Redesigning a Minibinder Against ADP-Ribosylation Factor-Like Protein 14

Our target is ADP-ribosylation factor-like protein 14 from the kangaroo rat genus Dipodomys, a member of the ARF-like branch of the small GTPases. The sequence shown may be only one domain of it.

Target sequence: MGQLSCRNRNVKQVHVLLLGLDWAGKSTVLYKLKHAQDFTTLPTIGFNVEMIEVEDGPPITVWDIGGQEKMRPTWSLHCEEADGLVYVVDSTDQRRLKDSCKEFKHILSNKHLKNVPVLILANKQDAPGALNAEDITRMFKVHKLCSSRSWYVQPCCALTGKGLAEASAKLTSFLKSHRKTRDTLAFFKQK

The binder is a 64-residue helical minibinder, and we begin from this design.

Starting binder: QDLADFSDDGKALFKSFMNVFKEIDFSDYSSEDKEEAADYLLEDIEDEEERQRLWDILIKLMNQ

Computed backbone of the complex, before any changes:
Amino acid sequence: MGQLSCRNRNVKQVHVLLLGLDWAGKSTVLYKLKHAQDFTTLPTIGFNVEMIEVEDGPPITVWDIGGQEKMRPTWSLHCEEADGLVYVVDSTDQRRLKDSCKEFKHILSNKHLKNVPVLILANKQDAPGALNAEDITRMFKVHKLCSSRSWYVQPCCALTGKGLAEASAKLTSFLKSHRKTRDTLAFFKQK
Amino acid sequence: QDLADFSDDGKALFKSFMNVFKEIDFSDYSSEDKEEAADYLLEDIEDEEERQRLWDILIKLMNQ
């Protein structure tokens, strides 16, 4: 009971899944968040795990998992530990948008992601023909699929870094709130 | 309606709390326990007027 009043909280790593179809820009997002410098990346074939230091919280462990079908069975191994989901969309890739929506819906059906906050990155906004954040929100049915969790659709361009500072701030806010409510759930007796 | 007036942090916190609120049994806990939890939940809300408004809401929910 007094653990909350002493602010002596368990410190543990915050786990974030970084998902999306191959070539959506996931690895570029990860490197920009980690290094804050320009960097050329290649699509992730397997998966990467990176630890990102933040000023106002515990380190964030990011699982950058490739969008290949062969990698999808491994996603369940990390859903139980996930505190947040970042889903990257190529806003210009109209040919694959249905596949991206299918993957998004499938990811969110995992029981271990219940109430987990979701940040969607509407990437490549600087390119001609890019669907805006409102279009992506509508096409991905985010209001319906994310009705029980915190969510936001952030327009961005990972190559230039535009929108990523805003994305990082939103993600941090969601992760802090989610952690505090999970701590509160553990503090009180469940029904 | 009240959510429109809150900061992004306040909205995120309230939404997150409401998503788990119905899973919590507050019946055997003191007023001090509930107040401590509310203080913890809201410790990062910078605006004091917003913090107090959210505090009042959370306490009401915990005392239902």

The complexes are computer models, and so are the verdicts on them: nothing here has been measured. When a candidate scores above or below the baseline, that refers to predicted binding.

The site runs along the target's C-terminal helical region, roughly K170 to K191, with help from the N-terminal segment and the loop around S147 to S150. It mixes three surfaces: small polar residues (S173, S177, T181), lysines (K170, K180), and a greasy end (L185, F187, F188). In the starting model, the binder's helix 1 lies along the serines and threonine, its loop around I24 to Y29 meets F188, and helix 2 covers K180, D183 and the target's L4. Each candidate changes the current baseline, the best design so far.

1. The first candidate carries one substitution in helix 1, F17→H. It scores below the baseline, which stays. The original F17 only grazes the target's T181, and with H17 the model no longer places the interface with confidence. A plausible reason is that the more polar histidine suits this spot less well than a nonpolar side chain.

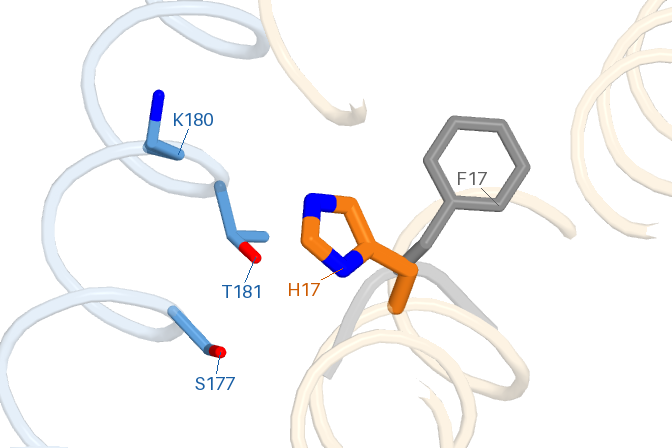
Close-up of F17→H, with the old side chain in gray, the new one in orange, and the target's S177, K180 and T181 in blue. Throughout, dashed lines are the polar contacts of just the one model drawn; the text goes by what most predictions agree on, which may be fewer bonds.

2. The same position gets a different substitution, F17→L. This candidate scores level with the baseline, so nothing is carried forward. L17 rests against the target's T181, which F17 touched only lightly. Leucine keeps the position nonpolar, which may be why the swap costs so little.

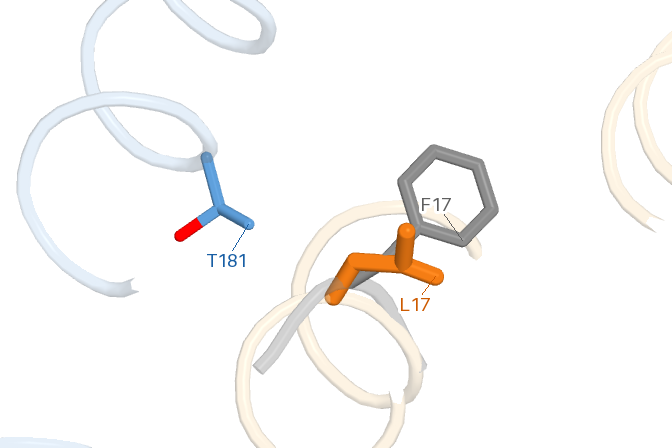
Close-up of F17→L beside the target's T181.

3. Now to the end of helix 2, with E43→R. The candidate scores below the baseline, and E43 is kept. In the baseline, E43 packs against the target's K180 and forms a salt bridge with it. Arginine reverses the charge, so it probably repels that lysine, and the modelled interface loses its confident placement.

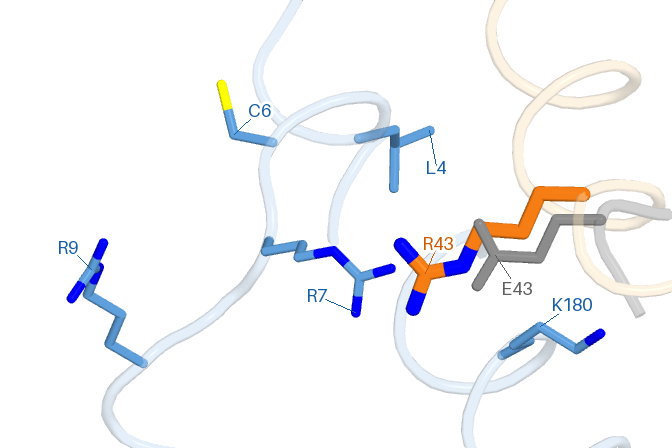
Close-up of E43→R, with the target's L4, C6, R7, R9 and K180.

4. Three substitutions arrive together: D8→E and N19→I in helix 1, and Y40→W in helix 2. The candidate scores below the baseline and is set aside. Before the change, D8 pairs with the target's K170, N19 hydrogen-bonds to the backbone of S148, and Y40 packs on L4, K180 and D183 while hydrogen-bonding to D183. None of these contacts is confidently modelled afterwards. Isoleucine cannot replace asparagine's side-chain hydrogen bond, but the trial cannot say which change does the harm.

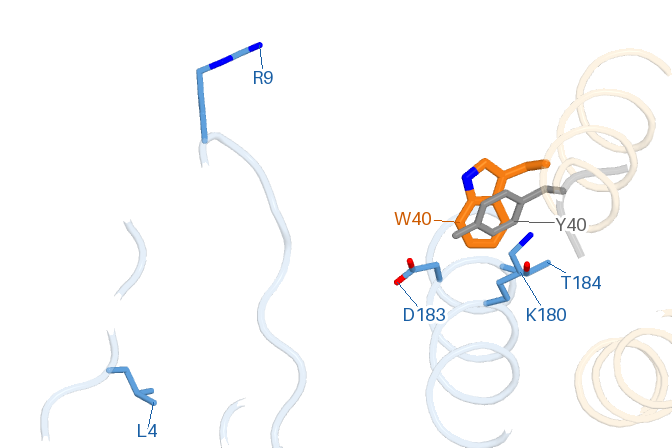
Close-up of Y40→W, with the target's L4, R9, K180, D183 and T184.

5. Back in helix 1, the substitution is V20→I. The candidate scores above the baseline and becomes the new one. V20 packs on the target's T181; I20 keeps that contact and adds L185. The extra nonpolar bulk likely helps here, even though K15 gives up its hydrogen bond to the backbone of S147.

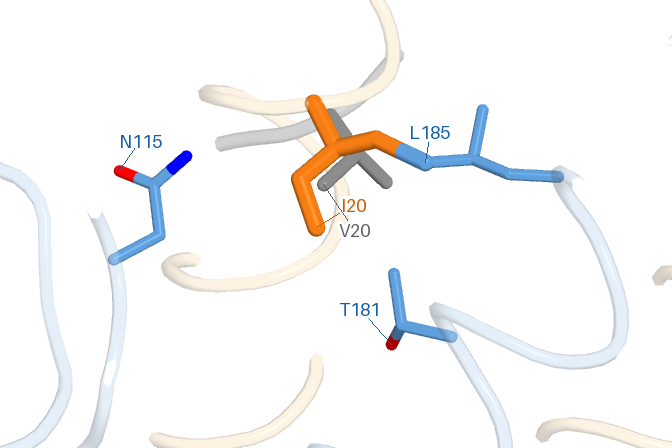
Close-up of V20→I, with the target's N115, T181 and L185.

6. In the loop between the first two helices, we try Y29→H. It scores above the baseline, and H29 is carried forward. Both side chains pack on the target's F188 and K191, but the tyrosine's hydrogen bond to the backbone of F188 is absent from the new model. The listed contacts therefore do not explain the gain; histidine's smaller ring may simply fit better.

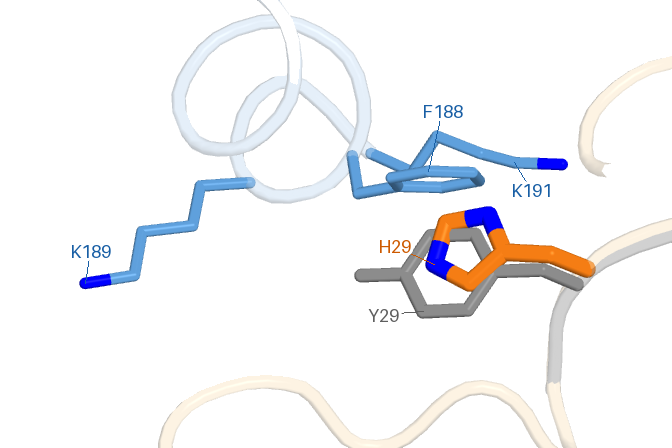
Close-up of Y29→H, with the target's F188, K189 and K191.

7. At the start of helix 2 comes S31→Q. The candidate scores about the same as the baseline, which stays. Neither side chain makes a steady contact with the target, which fits the flat result. Elsewhere, the binder's S16 trades its packing on T181 for a hydrogen bond to S177.

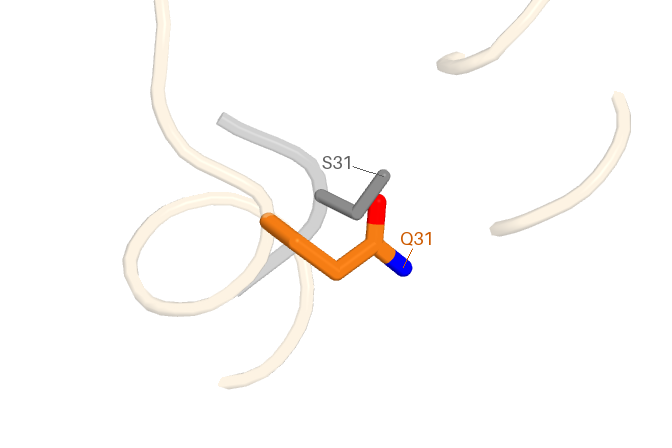
Close-up of S31→Q, where no target residue is close enough to be drawn.

8. In helix 1, facing the target's F174, the substitution is A12→I. This one scores above the baseline and replaces it. A12 makes only light contact with S150, F174 and S177, whereas I12 packs firmly on S173 and F174. A larger nonpolar side chain beside a phenylalanine is a reasonable explanation. L13 and S16 also settle onto S177, while K15 loses R149 and N19 loses N115.

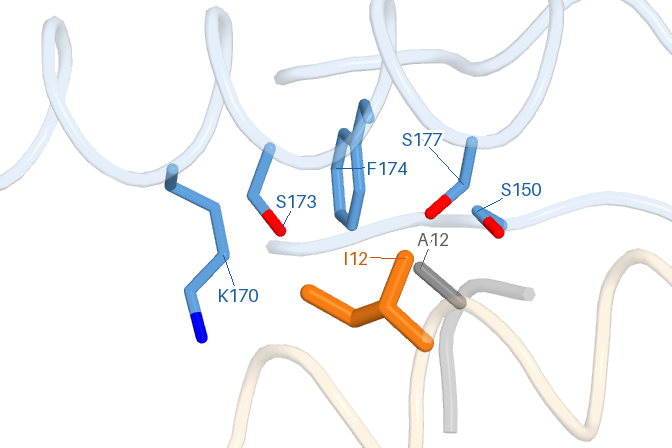
Close-up of A12→I, with the target's S150, K170, S173, F174 and S177.

9. Another triple: E23→F at the end of helix 1, K34→R in helix 2, and D44→K in the loop after it. The candidate scores far below the baseline, which is retained. Previously E23 packs on the target's L185, K34 just grazes F188, and D44 packs on and salt-bridges K180. With all three changed, no confident interface remains. Placing a lysine opposite K180 probably contributes, since like charges repel, but the substitutions are not separated.

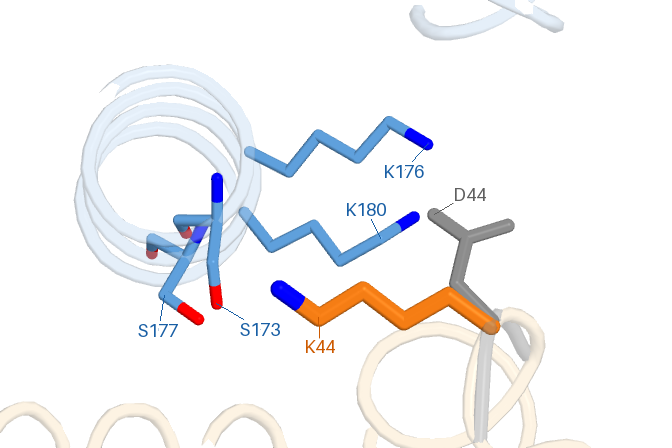
Close-up of D44→K, laid onto the earlier design's pose, with the target's S173, K176, S177 and K180.

10. The loop position is revisited with H29→Y, restoring the original residue. The candidate scores below the baseline, so H29 remains. Both residues hydrogen-bond to the backbone of the target's F188 and pack on F188 and K191, so the direct contacts look alike. What changes is nearby: L13 and S16 lose their packing on S177. Why a loop residue should matter there is not clear from the contacts, but the result agrees with the earlier swap in the other direction.

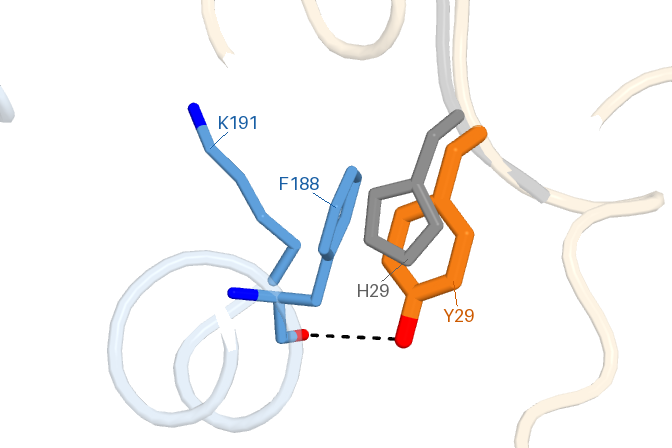
Close-up of H29→Y, with the target's F188 and K191.

11. Three positions change at once: S16→H in helix 1, H29→W in the loop, and Y40→Q in helix 2. The candidate scores far below the baseline and is dropped. In the baseline, S16 packs on the target's S177 and T181, H29 covers F188 and K191, and Y40 spans L4, K180 and D183. All of that loses confident placement. Glutamine lacks tyrosine's aromatic ring, a likely handicap, though blame cannot be divided among the three.

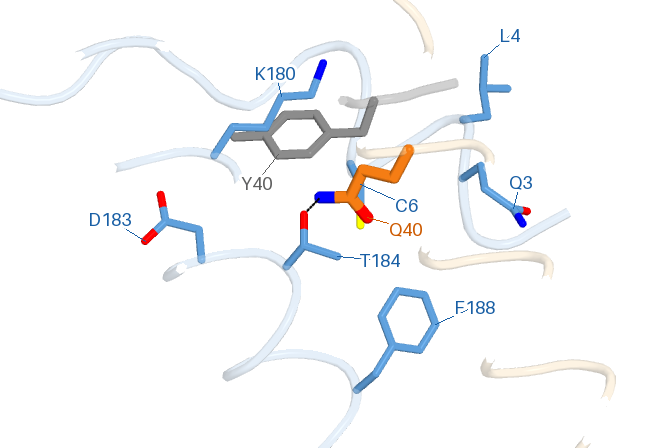
Close-up of Y40→Q, with the target's Q3, L4, C6, K180, D183, T184 and F188.

12. Near the binder's N-terminus, the substitution is L3→M. It scores on a par with the baseline, and the baseline stays. Neither residue has a steady contact with the target, and one nonpolar side chain replaces another, so little change is to be expected.

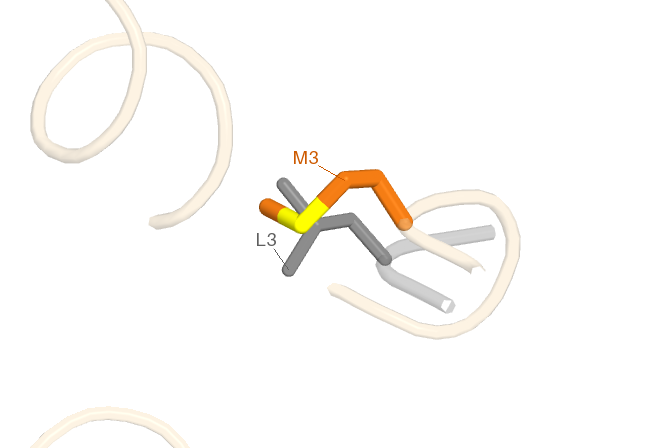
Close-up of L3→M, where no target residue is close enough to be drawn.

13. Next, S16→D in helix 1 is combined with D33→S and L41→Q in helix 2. The candidate scores far below the baseline, which stands. Before the change, S16 packs on the target's S177 and T181, D33 packs on F187 and K191 and salt-bridges K191, and L41 packs on K180, T181 and T184. No confident interface survives. Losing D33's charge and L41's nonpolar surface may both hurt, but the trial does not isolate either.

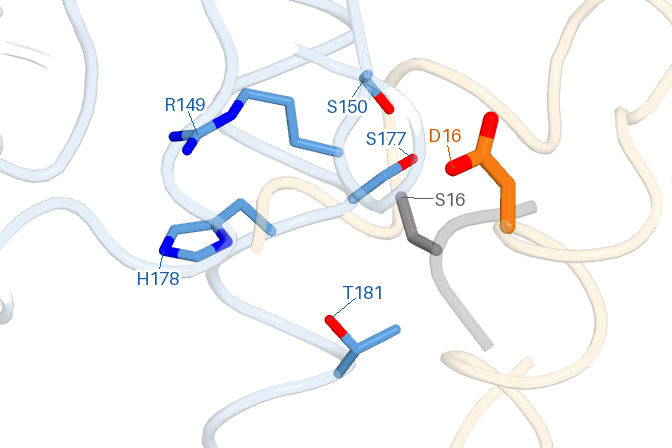
Close-up of S16→D, laid onto the earlier design's pose, with the target's R149, S150, S177, H178 and T181.

14. Helix 1 now takes three substitutions: D9→Y, S16→E and K22→P. The candidate scores above the baseline, and all three are carried forward. D9's hydrogen bond to the target's S173 gives way to Y9 packing on S173, K176 and S177. E16 hydrogen-bonds to S150 and T181 and packs on S150, H178 and T181. Position 22 has no steady contact in either version. The broader reach of Y9 and E16 may account for the gain, but credit cannot be assigned from this trial alone.

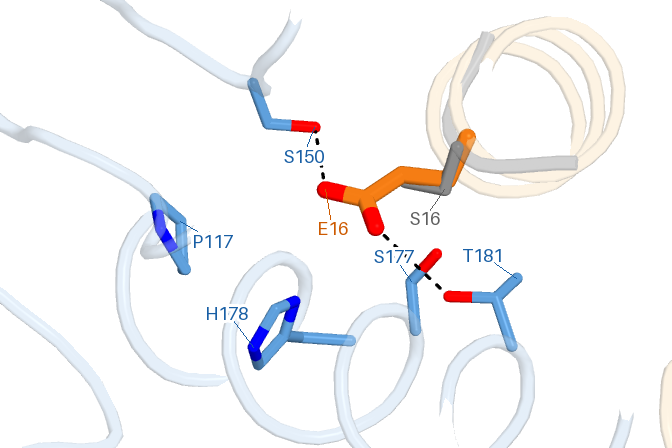
Close-up of S16→E, with the target's P117, S150, S177, H178 and T181.

15. Far along the chain, in helix 3, we have M62→K. The candidate scores below the baseline, so M62 stays. Both side chains only skim the target's F188. E23 gains a salt bridge with K189 but loses its backbone hydrogen bond there, and I20 no longer packs on T184. The contacts do not settle the matter; a charged lysine beside a phenylalanine may be less welcome than methionine.

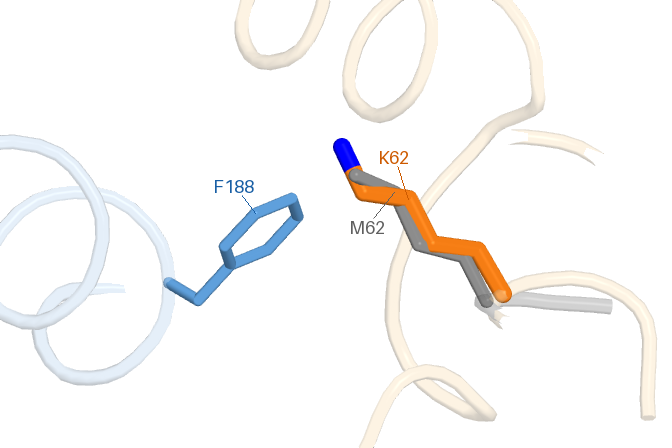
Close-up of M62→K beside the target's F188.

16. In helix 2, the substitution is D33→Q. It scores about level with the baseline, which is kept. Q33 still packs on the target's F187, but without a negative charge it cannot keep D33's salt bridge with K191. The prediction suggests that this charge pair adds little by itself.

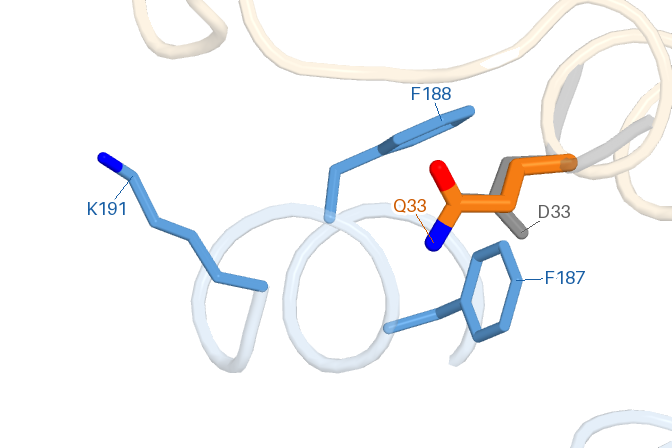
Close-up of D33→Q, with the target's F187, F188 and K191.

17. Position 9 is tested alone, with Y9→E. The candidate scores below the baseline, and Y9 stays. The tyrosine packs on the target's S173, K176 and S177; the glutamate only grazes the two serines. Losing the aromatic surface is the likely cost. E16 also shifts, gaining a hydrogen bond to H178 and losing the one to T181.

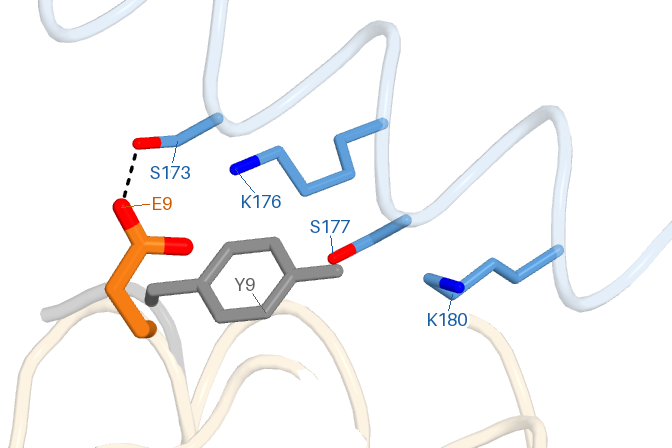
Close-up of Y9→E, with the target's S173, K176, S177 and K180.

18. At the end of helix 2, the substitution is E43→D. This candidate scores much the same as the baseline, so E43 remains. D43 keeps the hydrogen bond to the target's N8 and the salt bridge with K180, though it no longer packs on that lysine. Keeping the negative charge probably matters more than the side chain's length.

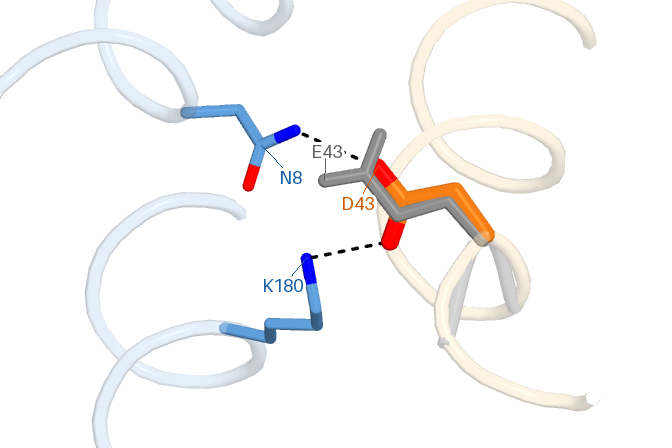
Close-up of E43→D, with the target's N8 and K180.

The best design overall is therefore the one from candidate 14. It differs from the start by D9→Y, A12→I, S16→E, V20→I, K22→P and Y29→H, and it scores far above the starting design, with a confidently modelled interface.

Final binder: QDLADFSDYGKILFKEFMNIFPEIDFSDHSSEDKEEAADYLLEDIEDEEERQRLWDILIKLMNQ

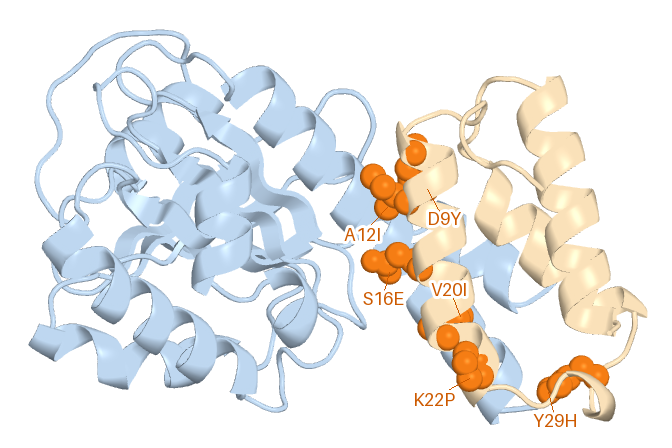
The whole final complex, with the target in pale blue, the binder in pale orange, and the side chains that differ from the start as orange spheres.

So what does this target want from a binder? Along helix 1, the predictions favor nonpolar bulk: isoleucine at 12 against F174, and isoleucine at 20 against T181, T184 and L185. Position 17 accepts phenylalanine or leucine but not histidine. At position 9, tyrosine is favored over glutamate; its advantage over the original aspartate was seen only alongside other changes. The same caution covers E16, whose contacts look useful but were never tested alone.

In the loop, histidine at 29 is favored over tyrosine in both directions of the swap, facing F188 and K191. At the end of helix 2, position 43 needs an acid to face K180: glutamate and aspartate serve equally well, while arginine does not. D44 also pairs with K180, and Y40 and L41 cover the surface around it, but changes at these three were tried only in groups, so keeping them is prudent rather than proven. D33 can become glutamine at little predicted cost.

What to avoid is positive charge facing K180, and lysine at position 62. Positions 3 and 31, which make no steady contact, offer little to gain from the swaps tried. Whether the final design truly binds remains a question for the bench.